# Minibinder variants against a MarR family regulator

The starting design was a 63-residue helical minibinder that laid its second and third helices against a MarR family DNA-binding transcriptional regulator from the Terrabacteria group.

Target: MPNQNLTKSLYEQLANFRYKLRVFIHFSENAAREVGLTPQQHQLMLVIQGYPGRDYATISEVAEKLRITHHACVGLVSRCEKSNLIRRRPNPEDARSVLIALTDKGTELLGLLSDVHLKQLQDLQIDLTSFEVTHQSVRSNSKD

Starting design: MTLDEHRRATEEGIRSPDFTDEDLNQAFGEMDGMVERGEATREEVDAVVVSLEAQYIEAVRAR

This is the structural model for those sequences.
């Protein structure tokens, strides 16, 4: 009896979370198109600007975060640079690699998109702090 | 497939309302792979991809 009720509640929560994700992803794709960007261009800029601890990254770091191949990331970066959304600069720690960062245009567009995304997360009642609590709980249990 | 064949297949896919952003991204990744393999230039692939992006945005808006 209790295990069946817990299982049903789990299915309801997972199904609802997946529904909210589908709604959010559809919203996000449309929002990017409204400002003349593809969803992938939007995600590239977000990964760079939201990179942990800094606002720049290497192509390999971005490819890993986007879960795309290196060659696809090189192409995406090249096209965003041509659209003046990002720029390359020398890597002071390795002269043969480059760092990528947003231009002023890219930063402005990402800011506009991020504002409407935050509002949509609130409207969908997606609480990002719940994920942080869950991760802490899992990490504590795994140390046993 | 040649770059022109990739372009034509992707244009055909874009006309379908079932064609998704994921399908588009996969097609672009395949064309970017051609550059790495020396089968097309970066300039050639980028011109094709930019054109396809514009076509896709218009197609989705028209749905």
């Amino acid at each position: 009896m209790p295990n069946q009720n817990l299982t049903k509640s789990l299915y309801e929560q997972l199904a609802n979370f997946r529904y909210k994700l589908r709604v959010f992803i559809h919203f996000s794709e449309n929002a990017a198109r409204e400002v003349g960007l593809t969803p992938q261009q939007h995600q590239l800029m977000l990964v760079i600007q939201g990179y942990p601890g800094r606002d720049y990254a290497t192509i390999s770091e971005v490819a890993e975060k986007l879960r795309i191949t290196h060659h696809a990331c090189v192409g995406l970066v090249s096209r965003c640079e041509k659209s003046n959304l990002i720029r390359r600069r020398p890597n002071p720690e390795d002269a043969r690699s480059v760092l990528i960062a947003l231009t002023d245009k890219g930063t402005e567009l990402l800011g506009l998109l991020s504002d409407v995304h935050l509002k949509q997360l609130q409207d969908l009642q997606i609480d990002l702090t719940s994920f942080e609590v869950t991760h802490q709980s899992v990490r504590s249990n795994s140390k046993d | 497939m040649t770059l022109d064949e990739h372009r034509r297949a992707t244009e055909e896919g874009i006309r379908s309302p079932d064609f998704t952003d994921e399908d588009l991204n996969q097609a672009f990744g395949e064309m970017d792979g051609m550059v790495e393999r020396g089968e097309a230039t970066r300039e050639e692939v980028d011109a094709v991809v930019v054109s396809l992006e514009a076509q896709y945005i218009e197609a989705v808006r028209a749905r």

Acidic binder side chains paired with the target's Arg33, Arg79 and Lys82. Helix 2 also met target His71, while nonpolar residues on helix 3 rested against the two arginines. All structures and binding effects described here, however plausible, are computed predictions rather than measurements.

Each candidate was built from, and compared with, the best design so far, called the parent sequence.

## The Arg33 salt bridge and helix 1

D21S was predicted to diminish binding sharply. Binder Asp21, on helix 2, had formed a salt bridge with target Arg33 and lain against Pro39 and the like-charged Glu29. With serine, no reliable pose emerged, suggesting that the bridge outweighed any repulsion from Glu29.

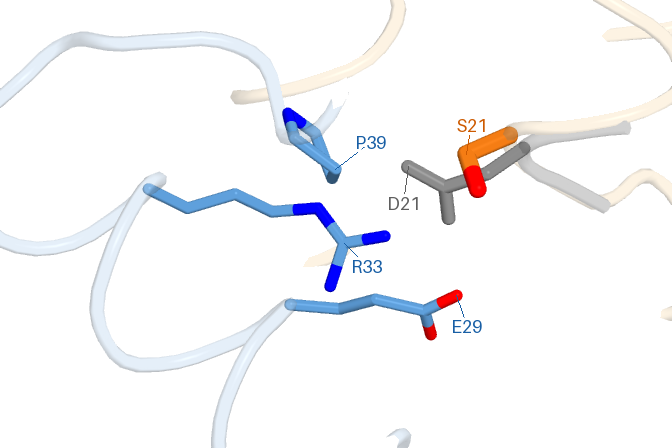
D21S overlaid on the parent pose, with the old side chain gray, the new one orange, and target Glu29, Arg33 and Pro39 blue. Only one of the repeated predictions is pictured each time, with dashes for its possible hydrogen bonds; the text goes by what most predictions agree on, which may be fewer bonds.

With D21A, the modelled interaction also got much weaker. Alanine offers target Arg33 neither a charge nor a side-chain hydrogen bond. Both small, neutral replacements thus pointed to a need for the carboxylate.

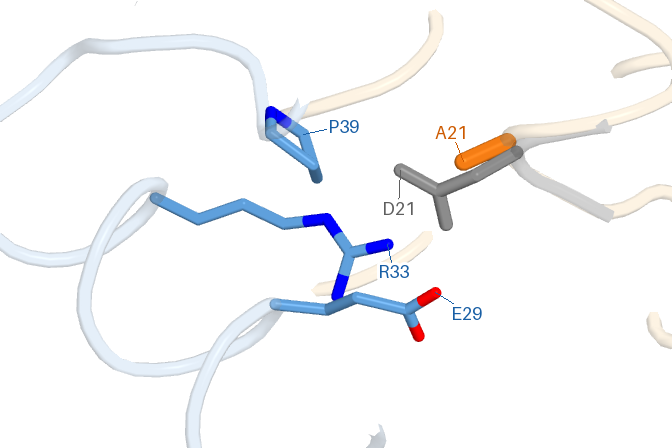
D21A on the parent pose, beside target Glu29, Arg33 and Pro39.

The calculation strongly disfavored H6R. Binder His6 sat on helix 1 without lasting contact with the target, so the contacts did not explain the result. A long, charged arginine may have disturbed the binder's own fold.

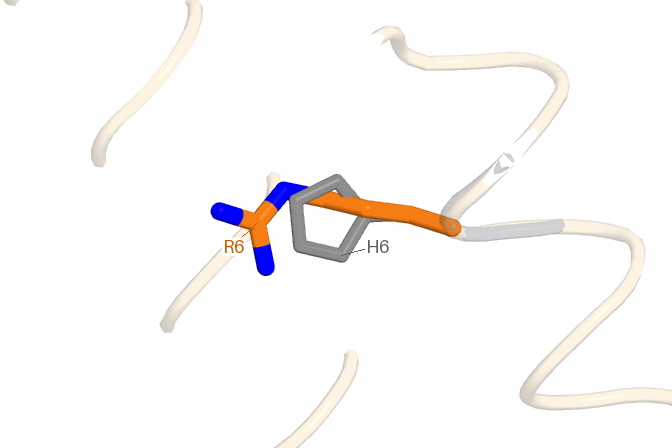
H6R on the parent pose, with no target residue near enough to draw.

## Around target His71, Arg79 and Lys82

D32T+V49Y+I57A was far inferior by the score. Binder Asp32 had bridged to target Arg79 and touched His71 and Ala72, while Val49 and Ile57 had leaned on target Arg79 and Arg33, respectively. Lost charge, added bulk or reduced packing could each have been responsible.

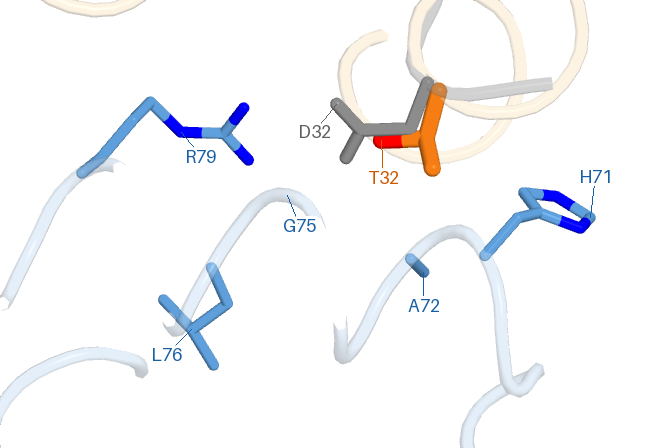
D32T on the parent pose, near target His71, Ala72 and Arg79.

R42K was predicted to be very harmful. Binder Arg42, on helix 3, had been close to the like-charged target Arg79, and lysine kept that charge. The contacts gave no clear reason for the loss, though arginine's broader hydrogen bonding may have supported the binder's structure.

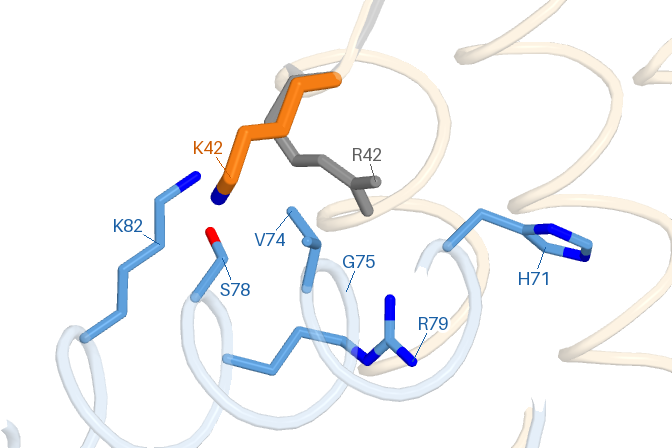
R42K on the parent pose, with target Ser78, Arg79 and Lys82.

E36Q+D46Y+V49H made the modelled interaction much weaker. Binder Asp46 had paired with target Arg79 and Lys82 and hydrogen-bonded to Ser78, a network that a bulky, neutral tyrosine is unlikely to reproduce. The candidate also altered Glu36, which had hydrogen-bonded to target His71, and Val49, so no single edit could be blamed.

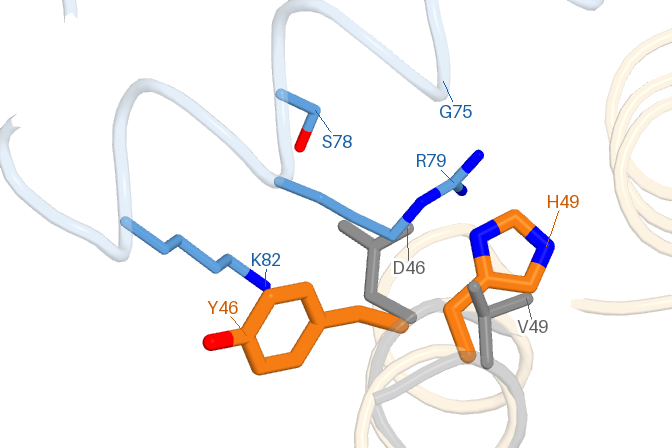
D46Y+V49H on the parent pose, facing target Ser78, Arg79 and Lys82.

D32L+D46N+R61Q was heavily disfavored by the calculation. It neutralized both binder aspartates that had paired with target Arg79, and replaced Arg61, which had hydrogen-bonded to the backbone of target Arg33. The binder could not be placed with confidence, plausibly because the basic patch had lost its partners.

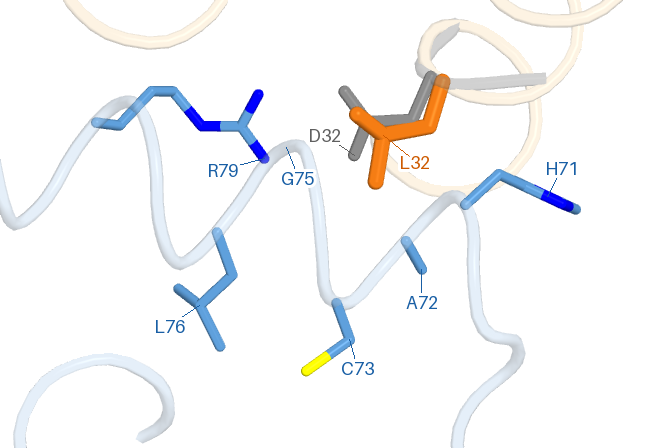
D32L on the parent pose, beside target His71, Ala72 and Arg79.

## The target stretch from Arg33 to Gln40

For E22R+N25D+G33A, binding was predicted to diminish greatly. On binder helix 2, Glu22 had made no persistent target contact, Asn25 had rested against target Gln40, and Gly33 had grazed target His71. These light contacts explained little, and the candidate's own pose was too uncertain to separate the charge changes from the added methyl group.

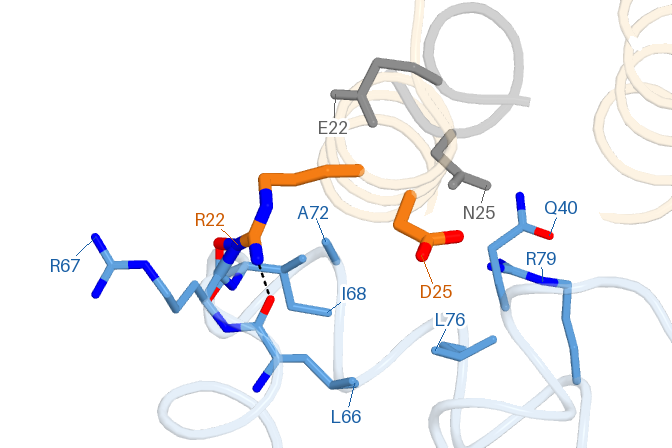
E22R+N25D, with target residues including Gln40, Arg67 and Arg79.

N25Q+I57L+R61K was inferior by the score. The edits preserved each side chain's chemical class but changed its shape, opposite target Gln40 for binder position 25 and target Arg33 for positions 57 and 61. No dependable pose resulted, so a poorer fit at these sites remained only a possibility.

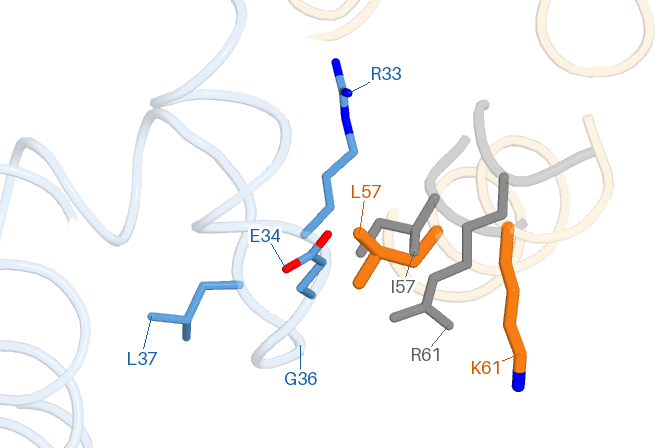
I57L+R61K near target Arg33, Glu34, Gly36 and Leu37.

R61K alone was predicted to boost binding, and this candidate became the parent sequence. Near the end of helix 3, lysine gave up arginine's hydrogen bond to the target backbone and only brushed Arg33 and Glu34. Binder Ile57, however, gained packing against target Leu37, a nonpolar contact that may have accounted for the benefit. The previous candidate's loss therefore seemed to involve N25Q, I57L or both.

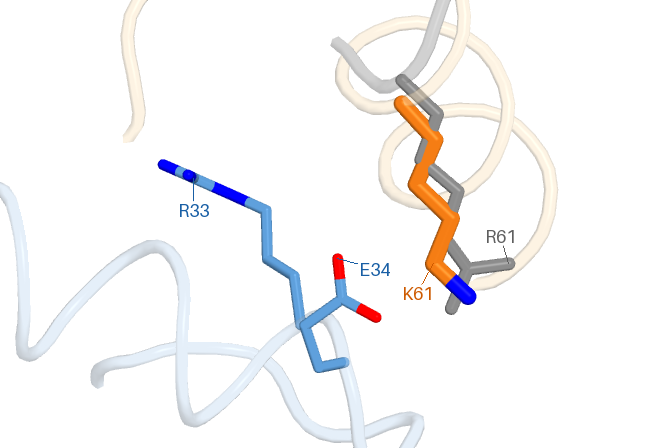
R61K beside target Arg33 and Glu34.

## The basic patch and the face of helix 2

With R42T+D46Y+V49H, the modelled interaction got far weaker. Threonine removed the binder's positive charge near target Arg79, but the other edits took away Asp46's salt bridges and replaced the nonpolar Val49. D46Y+V49H had now appeared in two poorly ranked candidates, casting suspicion on the pair without separating its members.

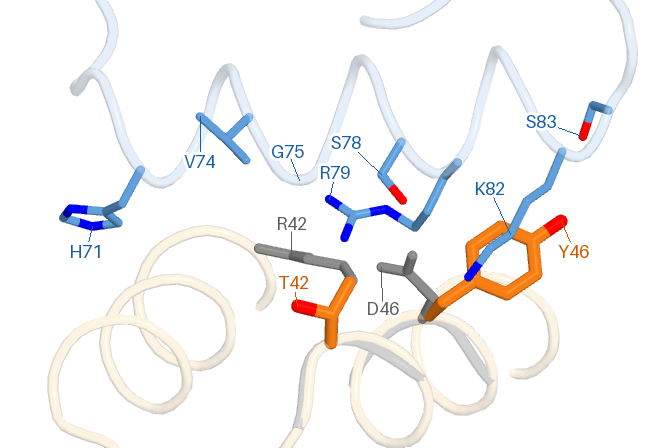
R42T+D46Y on the parent pose, near target Ser78, Arg79 and Lys82.

F28A+G29A+E43D was strongly favored by the calculation, and all three edits joined R61K in the parent sequence. Binder Glu43 had hardly reached target Lys82, whereas the shorter Asp43 formed a salt bridge with it, and binder Asp46 gained packing against the same lysine.

On helix 2, Ala28 skimmed target Arg79 as phenylalanine had, and Ala29 kept glycine's backbone hydrogen bond to target His71. Better charge pairing may have helped, as may alanine's greater preference for helices over glycine, but none of these edits was tried alone.

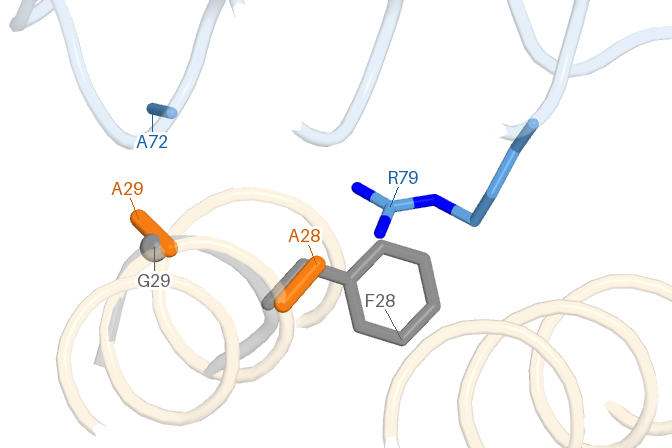
F28A+G29A with target Ala72 and Arg79.

N25E+G33I+D43N was predicted to be harmful. Binder Asn43 held target Lys82 by a hydrogen bond in place of the salt bridge, Glu25 still lay against target Gln40, and Ile33 lacked glycine's faint contact with target His71. Elsewhere, binder Ala29 lost its bond to His71, Asp32 came off target Ala72, and binder Glu22 approached the like-charged target Glu29. Both poorer charge pairing and a shifted helix 2 may have contributed.

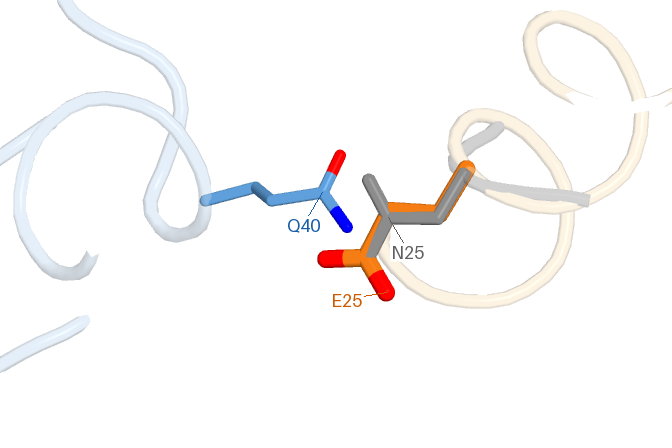
N25E beside target Gln40.

By the score, A28W+V49E+V60K was far inferior. It put a large ring near target Arg79 and charged the positions where binder valines had met target Arg79 and Arg33. No trustworthy pose was found. Crowding by Trp28, lost nonpolar packing, or repulsion between Lys60 and target Arg33 were all possible causes.

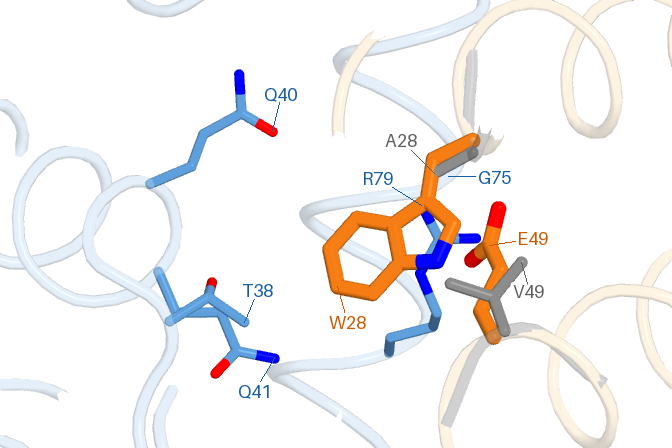
A28W+V49E on the parent pose, near target Thr38, Gln40, Gln41 and Arg79.

## The end of helix 3 and the target loop

The reversal K61R was predicted to be harmless, ranking about level with the parent sequence, which kept lysine. Binder Lys61 had lightly touched target Arg33 and Glu34, and the restored arginine made no stable contact. Lysine's earlier advantage therefore appeared to depend on the surrounding sequence.

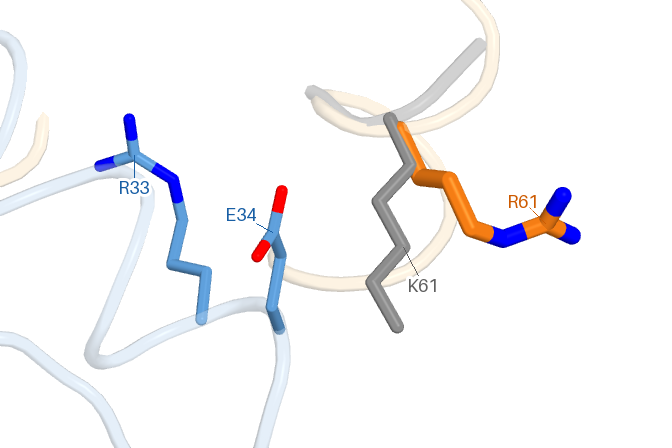
K61R with target Arg33 and Glu34.

E53W+I57A+V60E left the modelled interaction much weaker. In the parent sequence, Glu53 had bridged to target Arg79, hydrogen-bonded to Gln41 and rested on Thr38. Binder Ile57 had covered target Arg33, Gly36 and Leu37, with Val60 also against Arg33. Tryptophan removed a charge and alanine removed packing surface, and an acid near Arg33 evidently did not compensate, though the individual effects were unresolved.

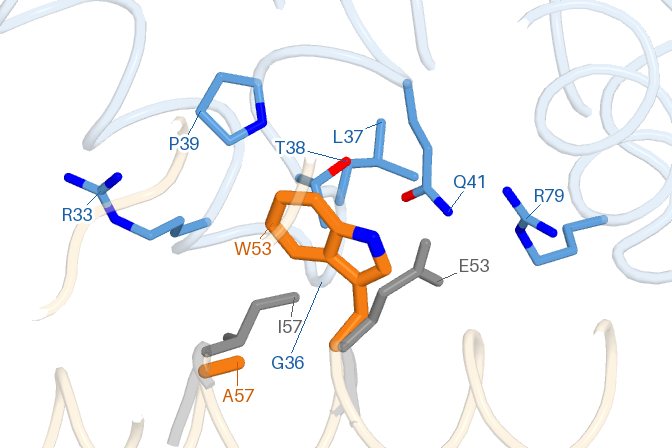
E53W+I57A on the parent pose, with target Arg33, Leu37, Thr38, Gln41 and Arg79.

## The whole interface

The best design overall carried F28A+G29A+E43D+R61K. It was far superior to the starting design by the score, and its interface was modelled with confidence.

Final design: MTLDEHRRATEEGIRSPDFTDEDLNQAAAEMDGMVERGEATRDEVDAVVVSLEAQYIEAVKAR

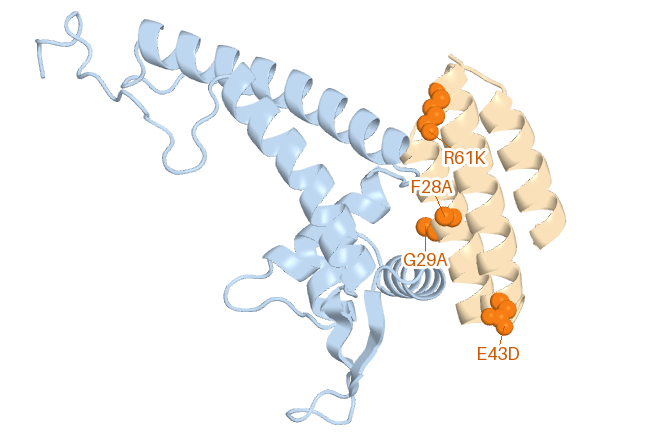
The final complex, with the target pale blue, the binder pale orange, and side chains that differ from the start as orange spheres.

The predictions favored a binder that met this target's basic residues with acids: Asp21 for target Arg33, Asp32, Asp46 and Glu53 for target Arg79, and Asp43 and Asp46 for target Lys82. Only Asp21 among these was tested by single edits. Aliphatic binder side chains completed the surface, with Val49 and Val50 against target Arg79, Ile57 and Val60 against target Arg33, and Ile57 extending to the loop at Leu37. On helix 2, the favored design had small alanines at positions 28 and 29, Asn25 against target Gln40, and hydrogen bonds from Glu36 and the Ala29 backbone to target His71.

The calculation disfavored candidates that neutralized these acids, put aromatic or charged residues in place of Val49 or Val60, or trimmed Ile57, although most of that evidence came from combined edits. It also favored keeping binder His6 and Arg42, whose importance was not apparent from their target contacts.